Fitting a nanobody to a helix and a strand edge of UPF0102 protein KC474_07360

This site asks a binder to cover exposed hydrocarbon and aromatic rings while satisfying the charged side chains and backbone groups among them. The target is UPF0102 protein KC474_07360, from unclassified Cyanobacteriota, and the binder is a nanobody, numbered sequentially along its chain. All structures and outcomes here are computational predictions, with no assay behind them.

Target sequence: MTRNRQWLGRYGETVALRYVQSERGFTILDTNWRDGRRGELDIVAFDDNRLRLRFIEVKTRRTTQFGHPAEAVNTSKQDTIRHLAQAYITQRQGILPQYRDVSFDIISIQLDAQHTHQIEYLESAF

Starting nanobody: QVQLQESGGGLVQAGGSLRLSCAASGSFFSGNAMGWYRQAPGKEREFVAGIITDDLIIYADSVKGRFTISRDNDTVYLQMNSLKPEDTAVYYCAAFRFIRGRVYKVKEYWGQGTQVTVSS

Here is the predicted structure of the unmutated complex.
């Protein structure tokens, strides 16, 4: 059984959600939110300390040799995420916590050969 | 070291139900994320459901509305209703523990799997 194949599913999202909640202390507002069009927001969280809405994209990588995690979200995907974030805010107007700004972050989960994986959090990655 | 033990698999007719259980050994599972994965013959292992808290649960699209994940202390359950032949697979319990250090890491733990077979 190849232990690294499971990373290709939604494994990374489960790990990322736990990380965001327990290790960063952010409040999870939504997961896998869709506008009914193409694309989805992986994690929407509120950073109480900074009054910041965080739109977090989850990326799982098998090696470090294939570029920086921030570079793994191309310009087209970044634009899609920005448009989805605007739609999210519009549809949640009046029920979102009072926020000062927004950020687009990346959680990179790097696969390891020994059932231990490294997590990197890239704030304001784009 | 955490050990996970699945139970509750078996053979069931299409439309039937099964309830899977996964017990974790040790005292470390409070606060850890847990989930269920499955692997059908000739296919890659796939996510089924994950639970971070009773209020923060995610499901694969293919099982939404039919499966319910829940947790009681260090035991996680998967209630599987309206089973279909395509749900036939080995079901694996997984747990994820965060390790703080110079590099932030997550350690994954897996059970040995329990077979679920759905006959038509």

Initially, the binder's CDR2 lies against target Leu17 and Arg18, while CDR3 covers the same helix and pairs backbone to backbone with target His115, His117 and Ile119. Every change is in the binder, and each mutant is built on and compared with the reference, the best design so far.

Ala33Gln + Ile52Gln is predicted to impair binding. Ala33 rests against target Arg18, and Ile52 against target Leu17 and Arg18. The mutant has no reliable placement, perhaps because polar amides suit these hydrocarbon contacts poorly.

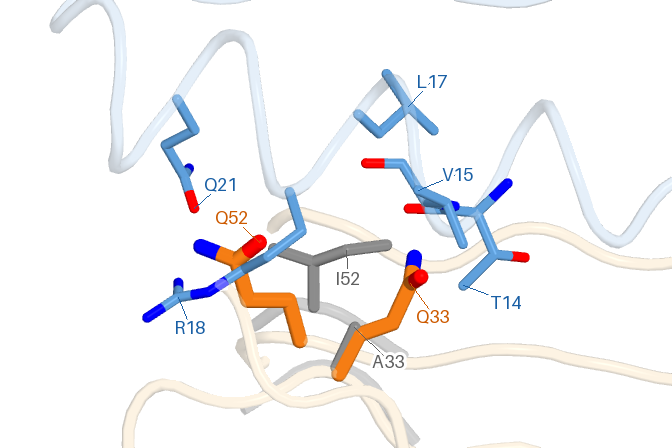
Ile52Gln and Ala33Gln overlaid on the earlier pose near target Leu17 and Arg18, with old side chains gray, new ones orange and target residues blue. Dashes in these pictures mark polar contacts in a single prediction; the description keeps to bonds found in a majority of the models.

Ile58Thr + Phe96Met + Tyr104His is inferior by the score. In the reference, Ile58 meets target Glu13 and Leu17, Phe96 meets target Tyr11 and Thr14, and Tyr104 hydrogen-bonds to target Glu23. Reduced hydrophobic coverage may matter, but the new pose is too uncertain to tell.

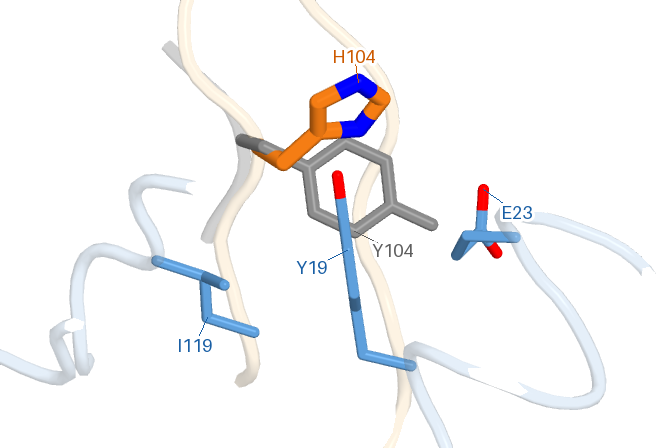
Tyr104His beside target Tyr19, Glu23 and Ile119.

The calculation disfavors Tyr59Trp + Tyr104Lys. Tyr59 has no lasting target contact, whereas Tyr104 lies against target Tyr19, Glu23 and Ile119. Lysine could in principle pair with that glutamate, but no dependable complex emerges, and either change could be responsible.

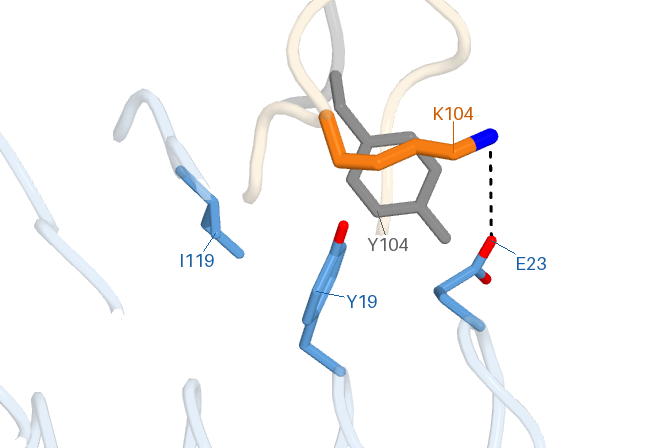
Tyr104Lys beside target Tyr19, Glu23 and Ile119.

Gly31Asp + Leu56Ile is predicted to diminish binding. Gly31 hydrogen-bonds through its backbone to target Arg18, and Leu56 touches target Ile28. Added charge or shifted branching might disturb these contacts, though the mutant's position is unresolved.

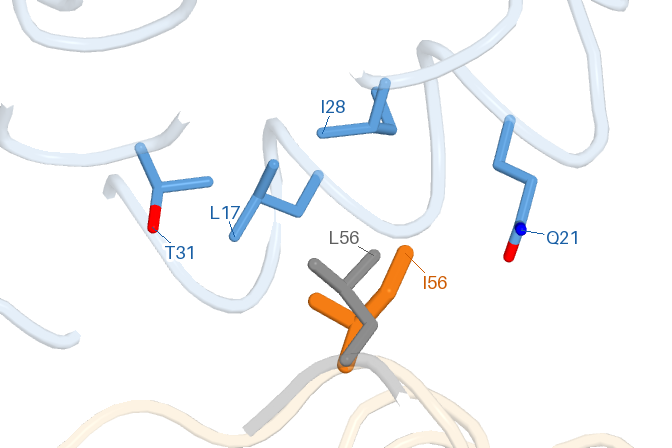
Leu56Ile near target Leu17, Gln21 and Ile28.

Thr53Ser + Phe96Tyr + Tyr104Thr is predicted to improve binding. Ser53 hydrogen-bonds to target Gln21, which threonine only grazes. Tyr96 adds target Val15 to the ring's contacts, and binder Glu108 gains a hydrogen bond to target Tyr11. Thr104 gives up target Glu23 but keeps its contact with target Tyr19 and its backbone pairing with target Ile119, suggesting that the ring is dispensable. All three changes enter the reference, with credit undivided.

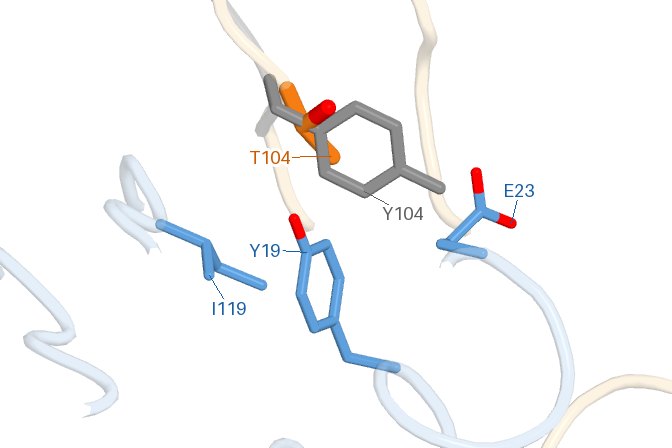
Tyr104Thr beside target Tyr19, Glu23 and Ile119.

Ile52His + Ser53Asp is predicted to be severely damaging. Ile52 now spans target Thr14, Leu17 and Arg18, next to the bond from Ser53 to target Gln21. No credible pose remains, plausibly because a polar ring and a carboxylate are costly to bury here.

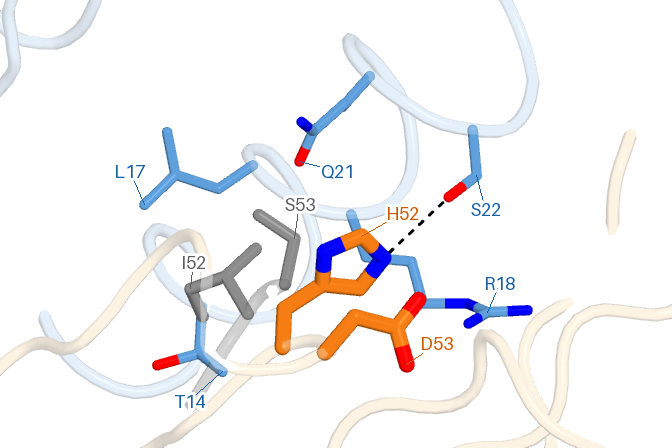
Ile52His and Ser53Asp near target Thr14, Leu17, Arg18 and Gln21.

Phe98Tyr + Glu108Leu is strongly disfavored by the calculation. Phe98 nestles among target Val15, Arg18, Tyr19, Glu23 and Ile119, while Glu108 hydrogen-bonds to target Tyr11, His115 and His117. Leucine's side chain cannot make such bonds, a possible reason why no convincing complex forms.

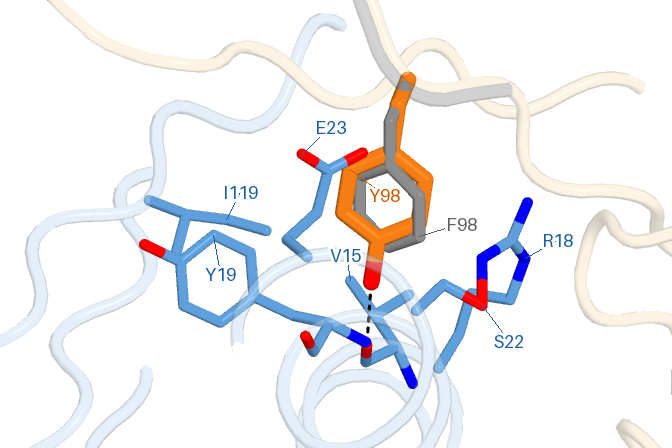
Phe98Tyr among target Val15, Arg18, Tyr19, Glu23 and Ile119.

Gly31Asn + Glu108Asp is predicted to boost binding. Asn31 retains the backbone bond to target Arg18, and Asp108 retains the bonds to target Tyr11, His115 and His117. A shorter acid may lose less freedom on binding, but the unchanged contacts do not explain the gain. This becomes the reference.

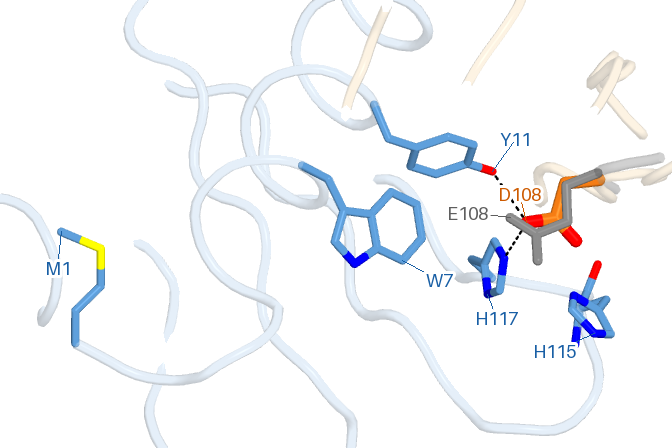
Glu108Asp beside target Tyr11, His115 and His117.

Phe29Leu + Lys105Arg is predicted to be tolerated, scoring about level. Position 29 has no persistent contact either way, and arginine leans on target Thr116 as lysine does. Binder Glu44 picks up target Asn4, while Asp108 fits less closely against target His117. The reference stays.

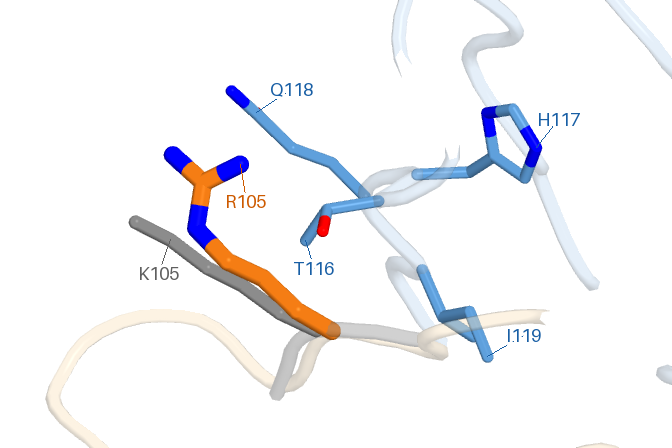
Lys105Arg beside target Thr116, His117 and Gln118.

Asn32Tyr + Arg100Lys is predicted to impair binding. Tyr32, like asparagine, only brushes target Arg18. Lys100 keeps the charge but loses the salt bridge to target Glu23, perhaps lacking arginine's reach and forked tip. Binder Tyr96 also loses target Val15, and Asp108 loosens against target Tyr11 and His117.

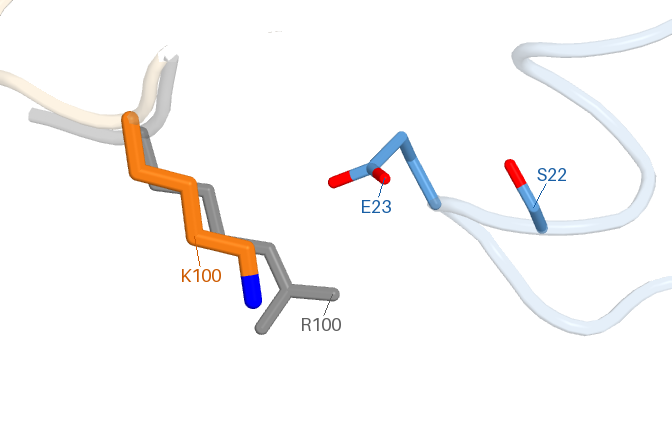
Arg100Lys near target Ser22 and Glu23.

By the score, Asn32Pro + Ile52Pro is far inferior. The binder adopts a different pose: Pro32 makes no stable contact, and position 52 leaves target Thr14, Leu17 and Arg18 for target Gln86 and Thr90. Proline restricts the backbone and lacks an amide hydrogen, so either loop may be distorted.

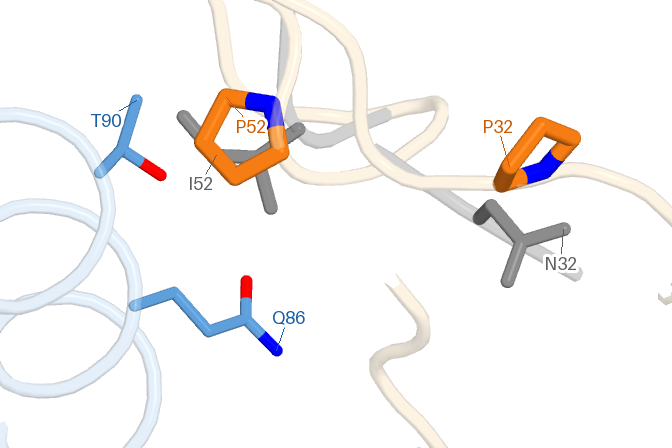
Ile52Pro and Asn32Pro with target Gln86 and Thr90, the old binder overlaid on the new pose.

Phe98Gly + Asp108Glu is predicted to diminish binding sharply. Glycine removes the ring between target Val15, Tyr19 and Ile119, and the binder cannot be placed reliably. Since Glu108 is accommodated in earlier references, the missing ring is the likelier cause.

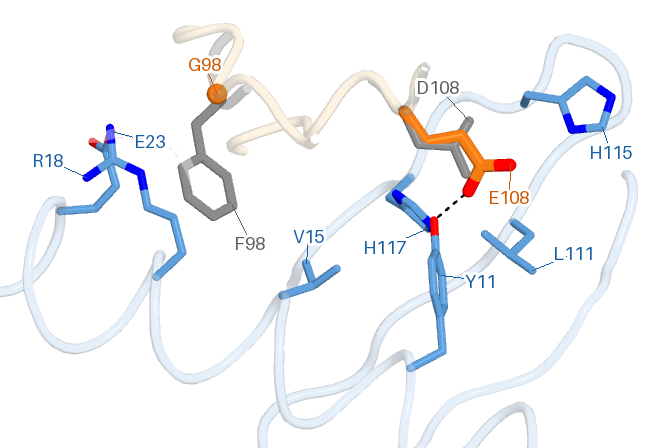
Asp108Glu and Phe98Gly near target Tyr11, Val15, Arg18, His115 and His117.

The calculation heavily disfavors Ser53Leu + Arg100Gly. Ser53 only skims target Arg18 and Gln21 in this reference, but leucine might crowd them. Glycine cannot form the salt bridge to target Glu23 and may make CDR3 floppier. No trustworthy pose is available to distinguish these explanations.

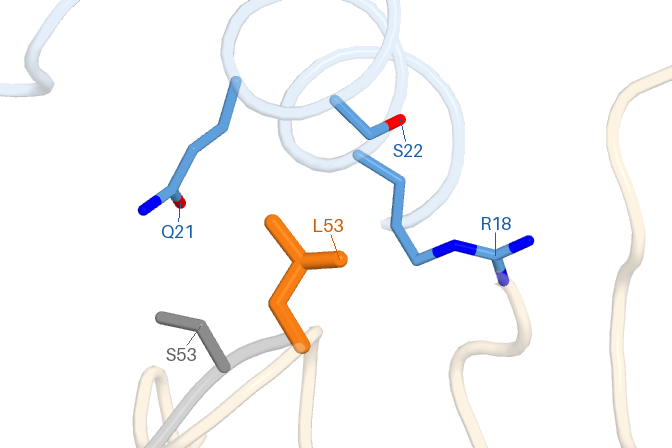
Ser53Leu near target Arg18, Gln21 and Ser22.

Asn32Gln + Phe98Tyr + Val106Met is predicted to leave binding essentially unchanged. Gln32 remains marginal to target Arg18. Tyr98 keeps the ring's contacts and adds a hydrogen bond to the backbone of target Val15, while Met106 preserves pairing with target His117 and reaches target Tyr11 and Ile119. These extra contacts bring no net gain, so the reference stands. Tyrosine's fit here points toward Leu108 as the problem in Phe98Tyr + Glu108Leu.

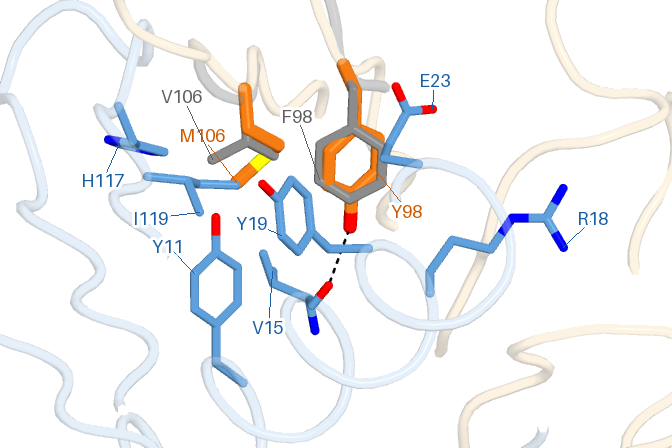
Phe98Tyr and Val106Met among target Tyr11, Val15, Tyr19, His117 and Ile119.

Asn32Gly + Tyr96Gly is predicted to be highly damaging. Asn32 scarcely reaches target Arg18, but Tyr96 covers target Tyr11, Thr14 and Val15. The binder finds no definite position, probably because that ring is gone, although added loop flexibility could contribute.

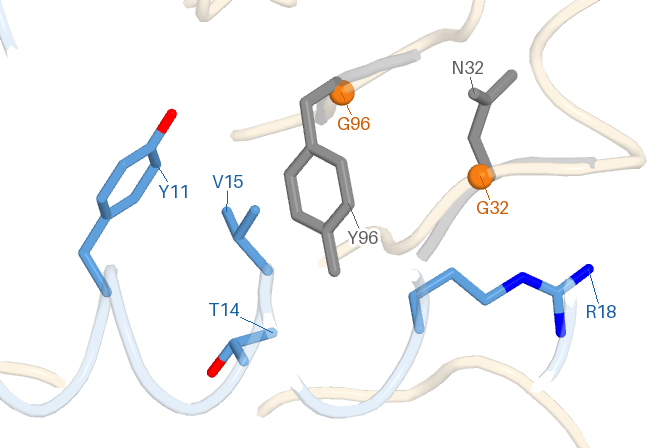
Tyr96Gly and Asn32Gly overlaid on the earlier pose near target Tyr11, Thr14, Val15 and Arg18.

Phe29Leu + Ala33Pro is predicted to be advantageous. Leu29 makes no regular contact, and Pro33 rests against target Arg18 as alanine does. Binder Phe47 gains target Thr14, and Tyr96 gains a hydrogen bond to the backbone of target Val15. Proline may stiffen CDR1 helpfully, though neither change is tested alone. Both are kept.

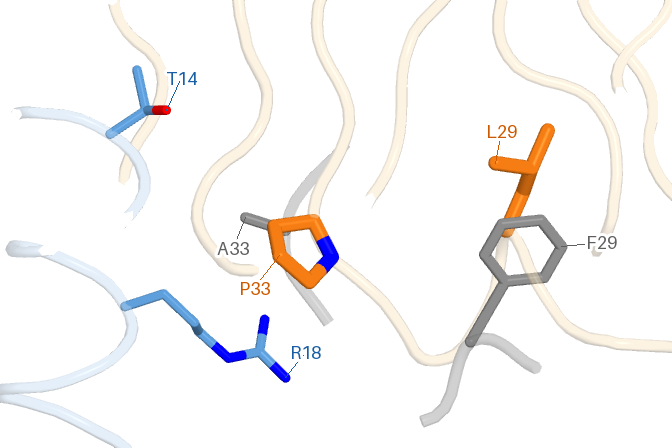
Ala33Pro and Phe29Leu with target Thr14 and Arg18.

This last reference is the best design overall, far superior to the start by the score and with a confidently modelled interface. It carries Phe29Leu + Gly31Asn + Ala33Pro + Thr53Ser + Phe96Tyr + Tyr104Thr + Glu108Asp.

Final nanobody: QVQLQESGGGLVQAGGSLRLSCAASGSFLSNNPMGWYRQAPGKEREFVAGIISDDLIIYADSVKGRFTISRDNDTVYLQMNSLKPEDTAVYYCAAYRFIRGRVTKVKDYWGQGTQVTVSS

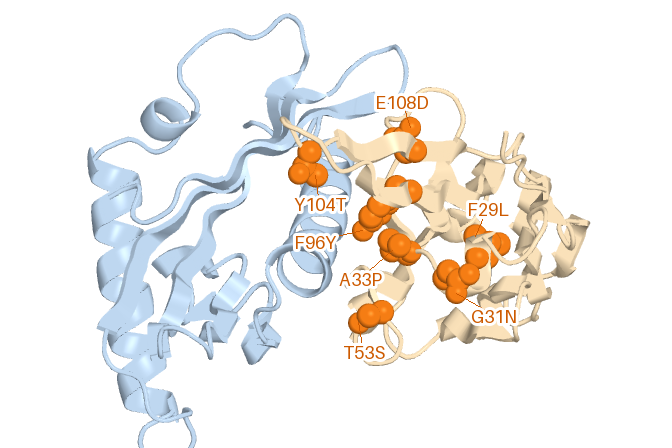
The final complex, with the target pale blue, the binder pale orange and side chains that differ from the start as orange spheres.

For this target, the predictions favor a binder that covers the helix with nonpolar side chains and pairs with the strand edge. That means aromatic rings at binder positions 96 and 98 around target Val15, isoleucine at 52 over target Leu17 and Arg18, and compact alanine or proline at 33. Binder positions 104, 106 and 108 supply the backbone pairing, with threonine sufficient at 104 and valine or methionine fitting at 106.

The favored polar partners are an acid at binder 108, aspartate in the best design, for target Tyr11, His115 and His117; arginine at 100 for target Glu23; and serine at 53 near target Gln21. Because the changes come in groups, individual preferences remain inferences. The predictions argue against glycine in place of either ring, polar residues or proline at 52, bulk or charge at 53, leucine at 108, and giving up Arg100.